Q: The target is the cyclic di-GMP phosphodiesterase response regulator RpfG from Clostridia, and the binder is a 66-residue minibinder.

Target sequence: MKKTRLNRQQGQAAELTGTATTGQPFKEGELAFPEIVAVAAAKEKLLLHIREMEELYKVLHKRVQELDKARREHQDMFLAAMETLARTLEAKDGYTRGHSERVSGYAVHLASRLGLEKDTVEKLRLAASLHDLGKIGIHDTILNKATPLTATEFALIKQHPDIGARILQPMAPLKELLPWIRHHHERYDGMGYPDGLRGEAIPLGARIIPWPIVSTP

Starting design: QSPAMRKYKRKQEAAEQALMDFLERKENGEGGSDDEDDAFLQALTEALLSLIKNFFAYVEEEEANQ

Predicted starting complex, target first:
């Protein structure tokens, strides 16, 4: 056990002992009895400090484990809520347009056929499910209008990619998806929104998200 | 697990269950009108966003107090 290893070091004071006087067993230059006592006292003090350090390490280690457990619990709760949100938006969009069901099905089918990594497919699926989140910031009378939109009304709808990215911005685990959501209405010819990006200036994920939507018959 | 975490977990599980119940009713052809279904999904979306925002605020406050 670890106590046994410490006992080996304690033996060095015993090796210095003999008669503590100036008698025959001790030669000049060997420790006298008072110096041997002082060494033993210093050794005891050191061993107490080592024990105190071991107790502090145990407390610190336990604290680190508790913080790590809390962090994992926070991550699990966050991911569960985000998955439910993504599925709710898929249901909302698929119910009103059939849109998200086609995009999700196409993406899963394509990923299976191409052998893409599951992590990449899940990121694309999540971004596709969340891409229209910003529409919650647009009044339903505009979104559901049966007649043609005015130019002013259409300008409000064009804000949803930026609104969606801003809603999600505080959520660090979604950081890499934000450019894909913000730019999903950019067009290769530069006539899209919000920034009018053209060509390969458009993030790849932002080009992929609308592609399954446009590609379906 | 803290009382706040238990509350957030219960709310998330309730939202997930509400979604699952809705999807099951739609699959069985027992859903409400299109307007009722849209209103339900809109409300669930807003509730989930509120829950997530409150959760981030809680976690940030807890980390600041470490």
């Amino acid at each position: 056990m670890k106590k046994t290893r410490l006992n080996r070091q304690q033996g060095q004071a015993a090796e210095l002992t003999g008669t503590a006087t100036t008698g025959q067993p001790f030669k000049e230059g060997e420790l006298a009895f008072p110096e041997i006592v002082a060494v033993a006292a210093a050794k005891e003090k050191l061993l107490l400090h080592i024990r105190e350090m071991e107790e502090l390490y145990k407390v610190l280690h336990k604290r680190v484990q508790e913080l790590d457990k809390a962090r994992r619990e926070h991550q699990d709760m966050f991911l569960a809520a985000m998955e439910t949100l993504a599925r709710t938006l898929e249901a909302k969009d698929g119910y009103t347009r059939g849109h998200s069901e086609r995009v999700s099905g196409y993406a899963v089918h394509l990923a299976s056929r191409l052998g893409l990594e599951k992590d990449t497919v899940e990121k694309l699926r999540l971004a596709a499910s969340l891409h229209d989140l910003g529409k919650i910031g647009i009044h339903d009378t505009i979104l559901n209008k049966a007649t043609p939109l005015t130019a002013t009304e259409f300008a409000l709808i064009k804000q949803h990619p930026d609104i969606g990215a801003r809603i999600l911005q505080p959520m660090a685990p979604l950081k890499e998806l934000l450019p894909w959501i913000r730019h999903h209405h950019e067009r290769y010819d530069g006539m899209g929104y919000p920034d009018g990006l053209r060509g390969e200036a458009i993030p790849l994920g932002a080009r992929i998200i609308p592609w399954p939507i446009v590609s379906t018959p | 697990q803290s009382p706040a975490m238990r509350k957030y977990k219960r709310k998330q599980e309730a939202a997930e269950q509400a979604l699952m119940d809705f999807l099951e009713r739609k699959e069985n052809g027992e859903g409400g009108s299109d307007d009722e279904d849209d209103a339900f999904l809109q409300a669930l979306t807003e509730a989930l966003l509120s829950l997530i925002k409150n959760f981030f605020a809680y976690v940030e406050e807890e980390e600041a107090n470490q």

How does this design sit on the target?

A: Its two helices lie against a mostly helical surface. The first runs along target residues from E73 to T88. The second lays L48, L49, I52, F55 and F56 on a largely hydrophobic patch, while its D38 forms a salt bridge with target K92. All structures and binding effects here are computed predictions, not measurements.

Q: Binder T45 only grazes target L85, T88, L89, K92 and I136. Does T45I outperform the starting design?

A: Yes, it is predicted to, and it becomes the baseline, the best design so far. Isoleucine packs against all five residues, probably because a larger, nonpolar side chain fills this mostly greasy site better.

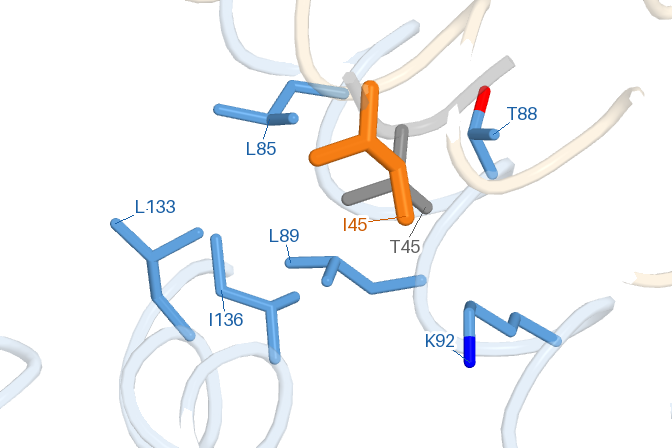
T45I near target L85, T88, L89, K92 and I136, with the old side chain gray, the new one orange and target residues blue. Throughout, dashed lines are the polar contacts of just the one model drawn; the discussion ignores those that don't recur across predictions.

Q: Binder Q12 lies against target M77, A80 and A81 and hydrogen-bonds to T84. Would Q12F be a step backward?

A: No, a predicted step forward, and the mutation is kept. Phenylalanine rests on target M77 and A81. Covering that nonpolar surface seems to be worth more than the lost hydrogen bond.

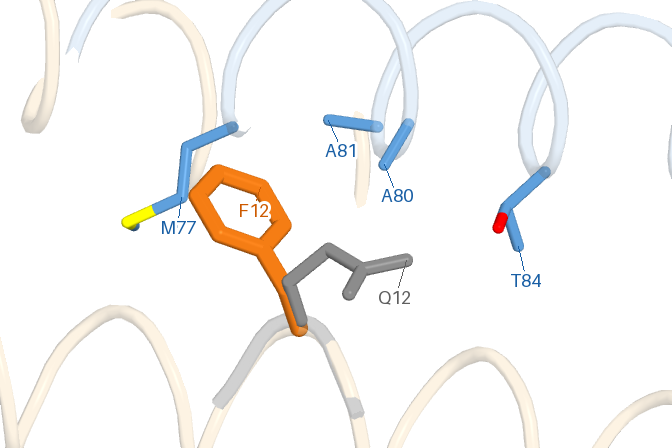
Q12F beside target M77, A80, A81 and T84.

Q: Binder M5 contacts target H74 and M77, Y8 brushes target M77, and I52 meets target A81, M82 and M171. Does a candidate with M5H, Y8F and I52W gain or lose affinity?

A: It loses a great deal of predicted affinity, so the baseline stands. H5 lacks the contact with target H74, F8 stays peripheral, and W52 adds target F78. Tryptophan may be too bulky here, though its effect cannot be separated from the others.

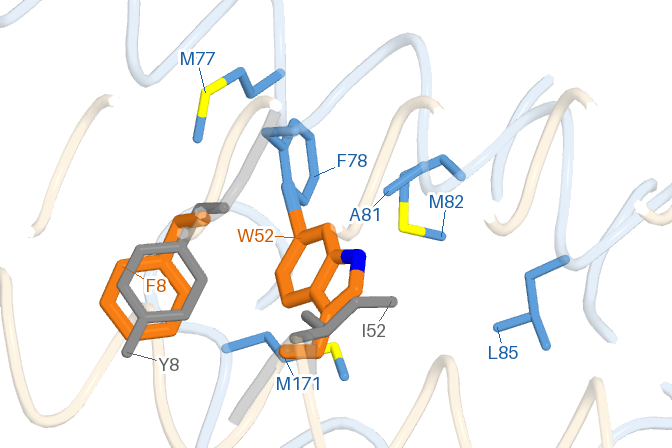
I52W and Y8F with target M77, F78, A81, M82 and M171.

Q: Binder I45 nestles among target L85, T88, L89, K92 and I136. Does I45D hurt binding?

A: Yes, modelled binding suffers badly, and isoleucine stays. Of those partners, aspartate keeps only K92, forming a salt bridge while binder D38 loses its own. It also sits near the like charge of target D140. The new ion pair apparently cannot repay the lost hydrophobic packing.

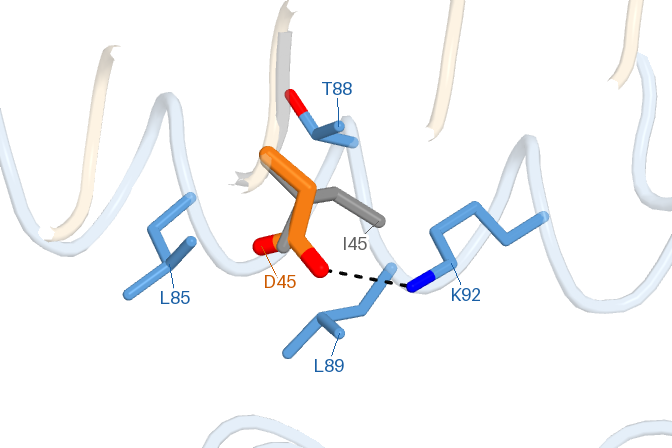
I45D, with the old binder laid onto the new pose, near target L85, T88, L89 and K92.

Q: Alongside I45 in that site, binder L41 leans on target A91 and K92, while farther along K53 skims target M171. Do L41W, I45S and K53M make a better binder?

A: No, a far worse one by prediction, and they are dropped. This candidate cannot be placed reliably on the target, so contacts offer no explanation. Losing isoleucine's packing is a plausible contributor.

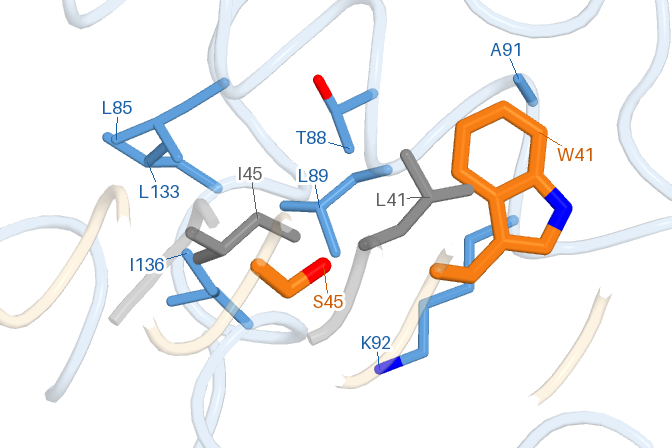
I45S and L41W with target L85, T88, L89, A91 and K92.

Q: Binder Y8 lightly touches target M77, F12 covers target M77 and A81, and Q42 hydrogen-bonds to target K92 and the backbone of I136. Is it correct that Y8I, F12I and Q42L together outperform the baseline?

A: No, the candidate is predicted to underperform and is set aside. Both isoleucines pack against target M77, with I12 also reaching A80 and A81. L42 touches target K92 without the hydrogen bonds. Losing those bonds or the aromatic ring could explain the decline.

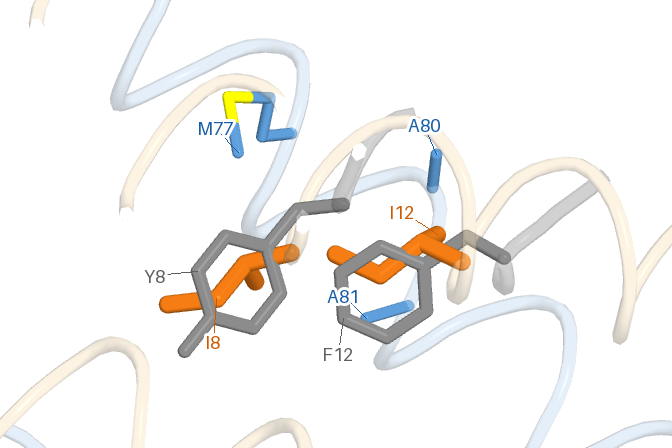
F12I and Y8I beside target M77, A80 and A81.

Q: Binder A15 just reaches target T84. Does A15R outperform the baseline?

A: No, they are expected to perform alike, so alanine stays. Arginine also makes only glancing contact with target T84, suggesting that its length and charge find little use here.

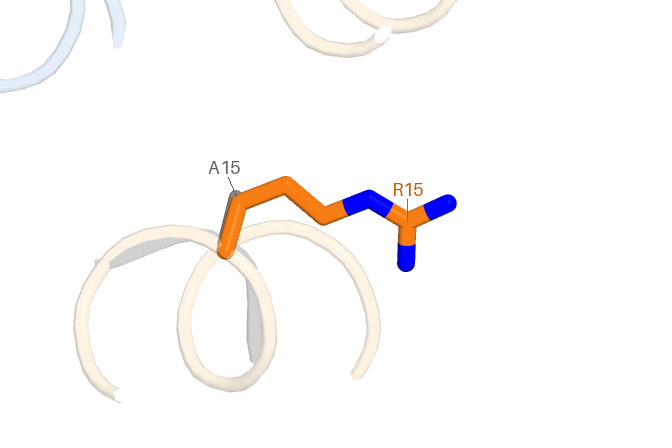
A15R, with no target residue close enough to be drawn.

Q: Binder E16 grazes target T84 and R87, M20 grazes that same arginine, and F56 sits on target F78, M171 and P173. Would E16N, M20D and F56V be a step backward?

A: No, a step forward in predicted binding, and all three join the baseline. N16 hydrogen-bonds to target T84 and R87, D20 forms a salt bridge with target R87, and the smaller V56 keeps phenylalanine's partners. Binder I52 also gains target L85, and K53 gains target P170. The new polar pairing is a likely benefit, but no mutation can be credited alone.

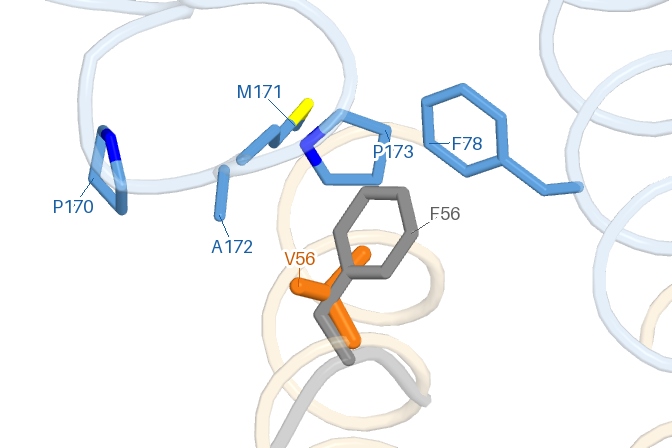
F56V with target F78, M171 and P173.

Q: Binder A15 skims target T84, Q42 rests on target K92, and I45 fills its hydrophobic site. Do A15L, Q42H and I45L gain or lose affinity?

A: Neither; computed affinity is conserved, and the baseline is unchanged. L15 has no steady partner, and H42 shifts to target I136. L45 holds target T88, L89 and K92 but gives up L85 and I136. Leucine seemingly preserves enough hydrophobic packing, at least in this combination.

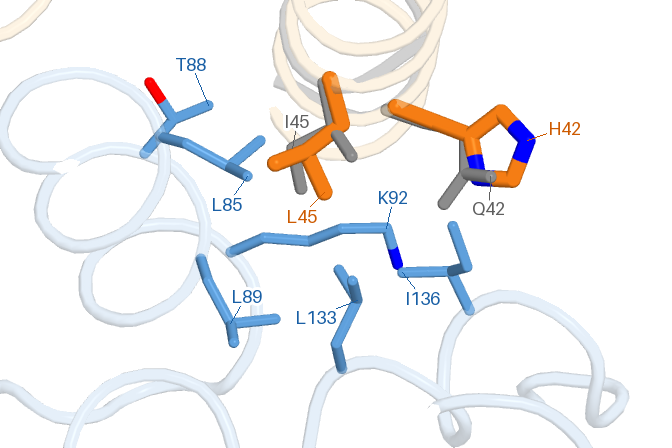
I45L and Q42H among target L85, T88, L89, K92 and I136.

Q: Binder Q66, at the chain's end, lies against target L67. Does Q66K hurt binding?

A: No, predicted binding is essentially unchanged, and glutamine remains. Lysine only brushes target R63 and L67, so the terminal packing probably contributes little.

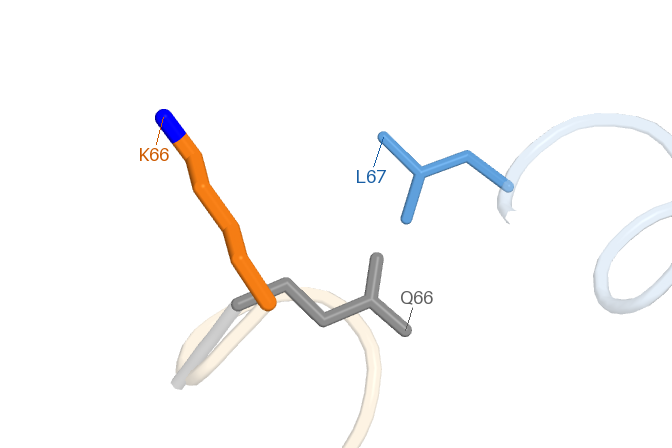
Q66K next to target L67.

Q: Binder K53 contacts target P170, E60 grazes target A172, and E63 grazes target R71 and H74. Do K53I, E60K and E63L make a better binder?

A: No, it is no different in the predictions, and the baseline holds. I53 packs against target P170 and M171, while K60 and L63 make no lasting contact. These positions appear to lie at the rim, where extra packing may earn little.

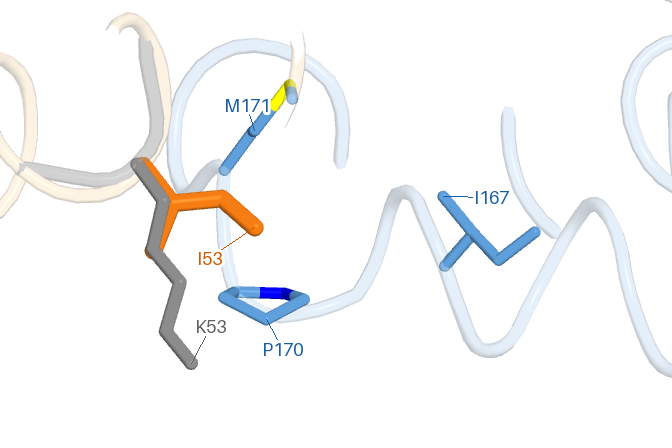
K53I near target I167, P170 and M171.

Q: Binder E62 has no steady target contact in the baseline. Is it correct that E62S binds better?

A: No, modelled performance is on par, so glutamate stays. Serine finds no partner either, which probably explains why removing the charge matters so little.

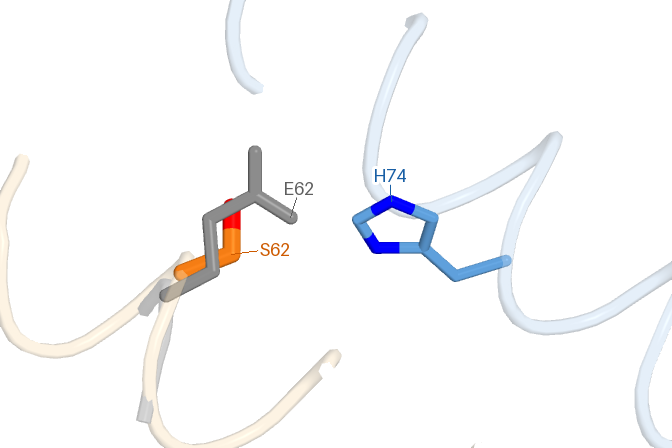
E62S with target H74.

Q: Binder Y8 makes only slight contact with target M77. Does Y8M outperform the baseline?

A: No, they are predicted to bind alike, and tyrosine is retained. Methionine has no consistent target contact, suggesting that the ring adds little to the interface.

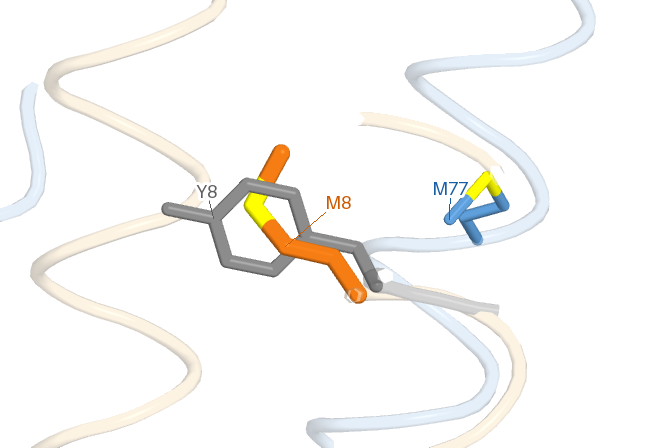
Y8M near target M77.

Q: Binder A15, within the first helix, brushes target T84. Would A15P be a step backward?

A: No, the prediction is more like standing still, and the mutation is not adopted. Proline makes no steady contact, and binder K9 and N16 lose packing on target M77 and T84, respectively. Proline usually disturbs helices, and the contacts do not explain why it is tolerated.

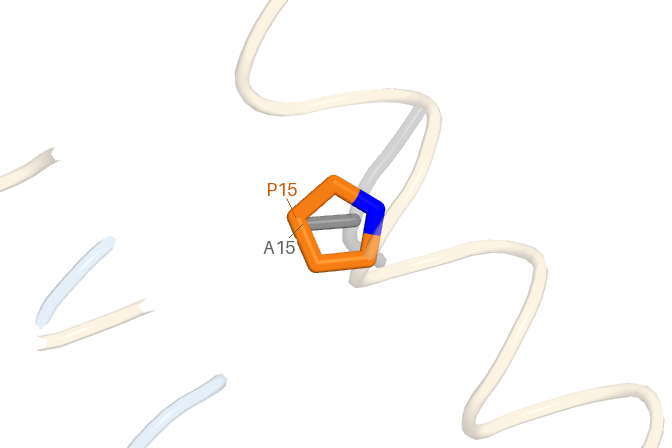
A15P, with no target residue near enough to show.

Q: Binder E63 skims target R71 and H74. Does E63Q gain or lose affinity?

A: Neither; expected affinity holds level, and the baseline stays. Glutamine just grazes target H74, so any attraction between glutamate and target R71 is presumably minor.

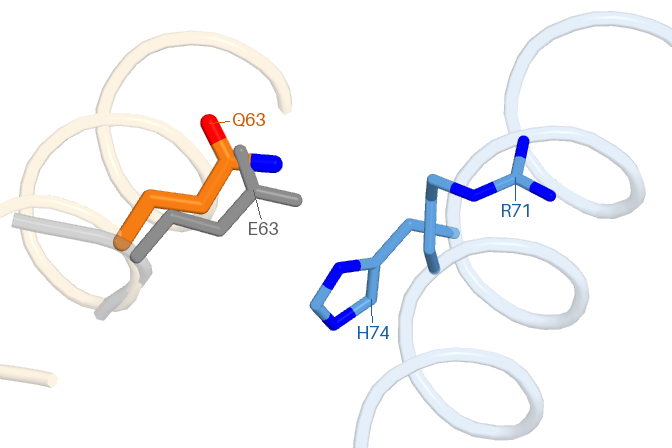
E63Q beside target R71 and H74.

Q: Binder L41 rests on target A91 and K92, L44 on target T88, and V59 on target H74. Do L41T, L44Q and V59N hurt binding?

A: Yes, predicted binding falls sharply, and none is kept. T41 loses target A91, Q44 still meets target T88, and N59 adds a hydrogen bond to target H74. Binder D38 also loses its salt bridge to target K92. Making three hydrophobic positions polar probably weakens burial, though the blame cannot be divided.

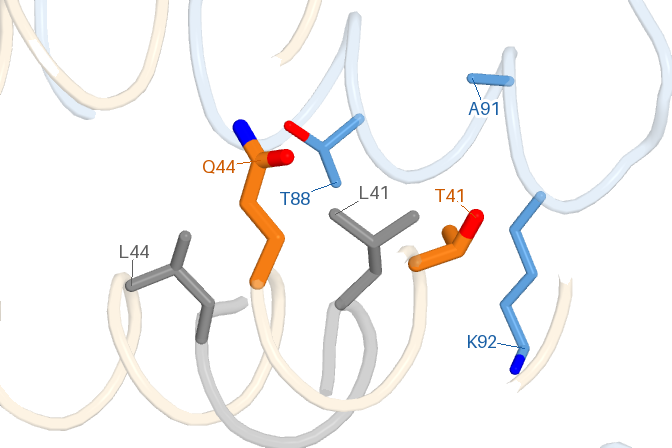
L41T and L44Q with target T88, A91 and K92.

Q: Binder I52 sits among target F78, A81, M82, L85 and M171. Does I52Y make a better binder?

A: No, a much worse one by prediction, so isoleucine stays. Tyrosine retains only target M82 and M171, and neighbouring binder contacts rearrange. Its large ring and hydroxyl probably fit poorly in this snug, nonpolar site, consistent with the candidate containing I52W.

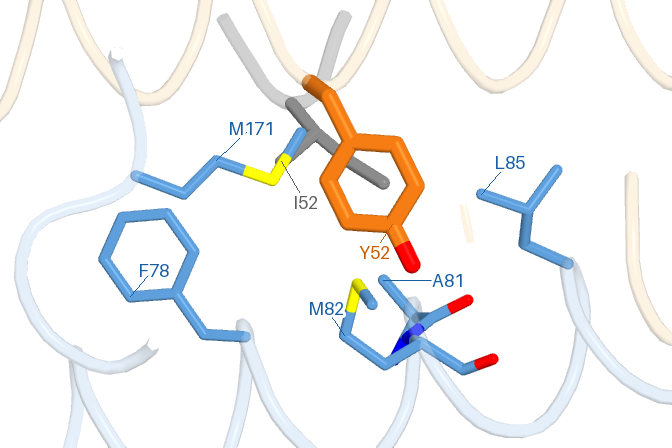
I52Y among target F78, A81, M82, L85 and M171.

Q: Which design ranks best overall?

A: The one carrying T45I, Q12F, E16N, M20D and F56V. It is predicted to bind far better than the start, with a confidently modelled interface.

Final design: QSPAMRKYKRKFEAANQALDDFLERKENGEGGSDDEDDAFLQALIEALLSLIKNFVAYVEEEEANQ

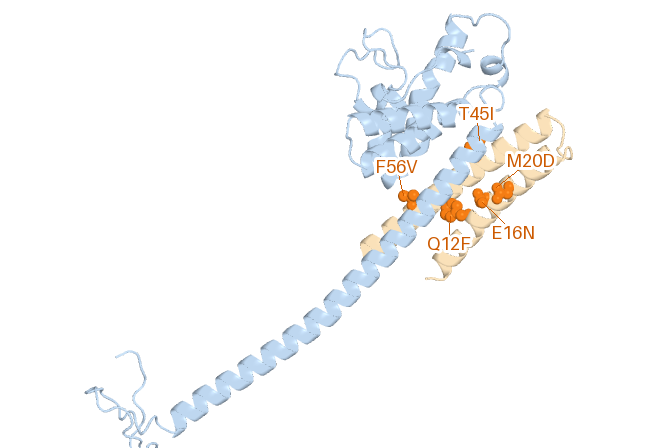
The whole final complex, with the target pale blue, the binder pale orange and side chains that differ from the start as orange spheres.

Q: What does this target want from a binder?

A: The predictions favor a hydrophobic face with medium-sized aliphatic side chains at its centre: binder I45 against target L85, L89 and I136, and binder I52 against target F78, M82 and M171. They also favor binder F12 over target M77 and A81. Binder L41, L44, L48, L49, F55 and V59 extend that face, though their individual worth is not isolated.

Beside it, they favor matched polar partners, with binder N16 and D20 engaging target T84 and R87, a gain seen together with V56. The best design also keeps binder D38 paired with target K92. Binder positions 8, 15, 62, 63 and 66 appear tolerant but offer no predicted gain.

The predictions argue against aspartate, and probably other small polar residues, at binder position 45, against bulky aromatics at 52, and against making 41, 44 and 59 polar together. An added salt bridge or hydrogen bond seems a poor trade for the central hydrophobic packing.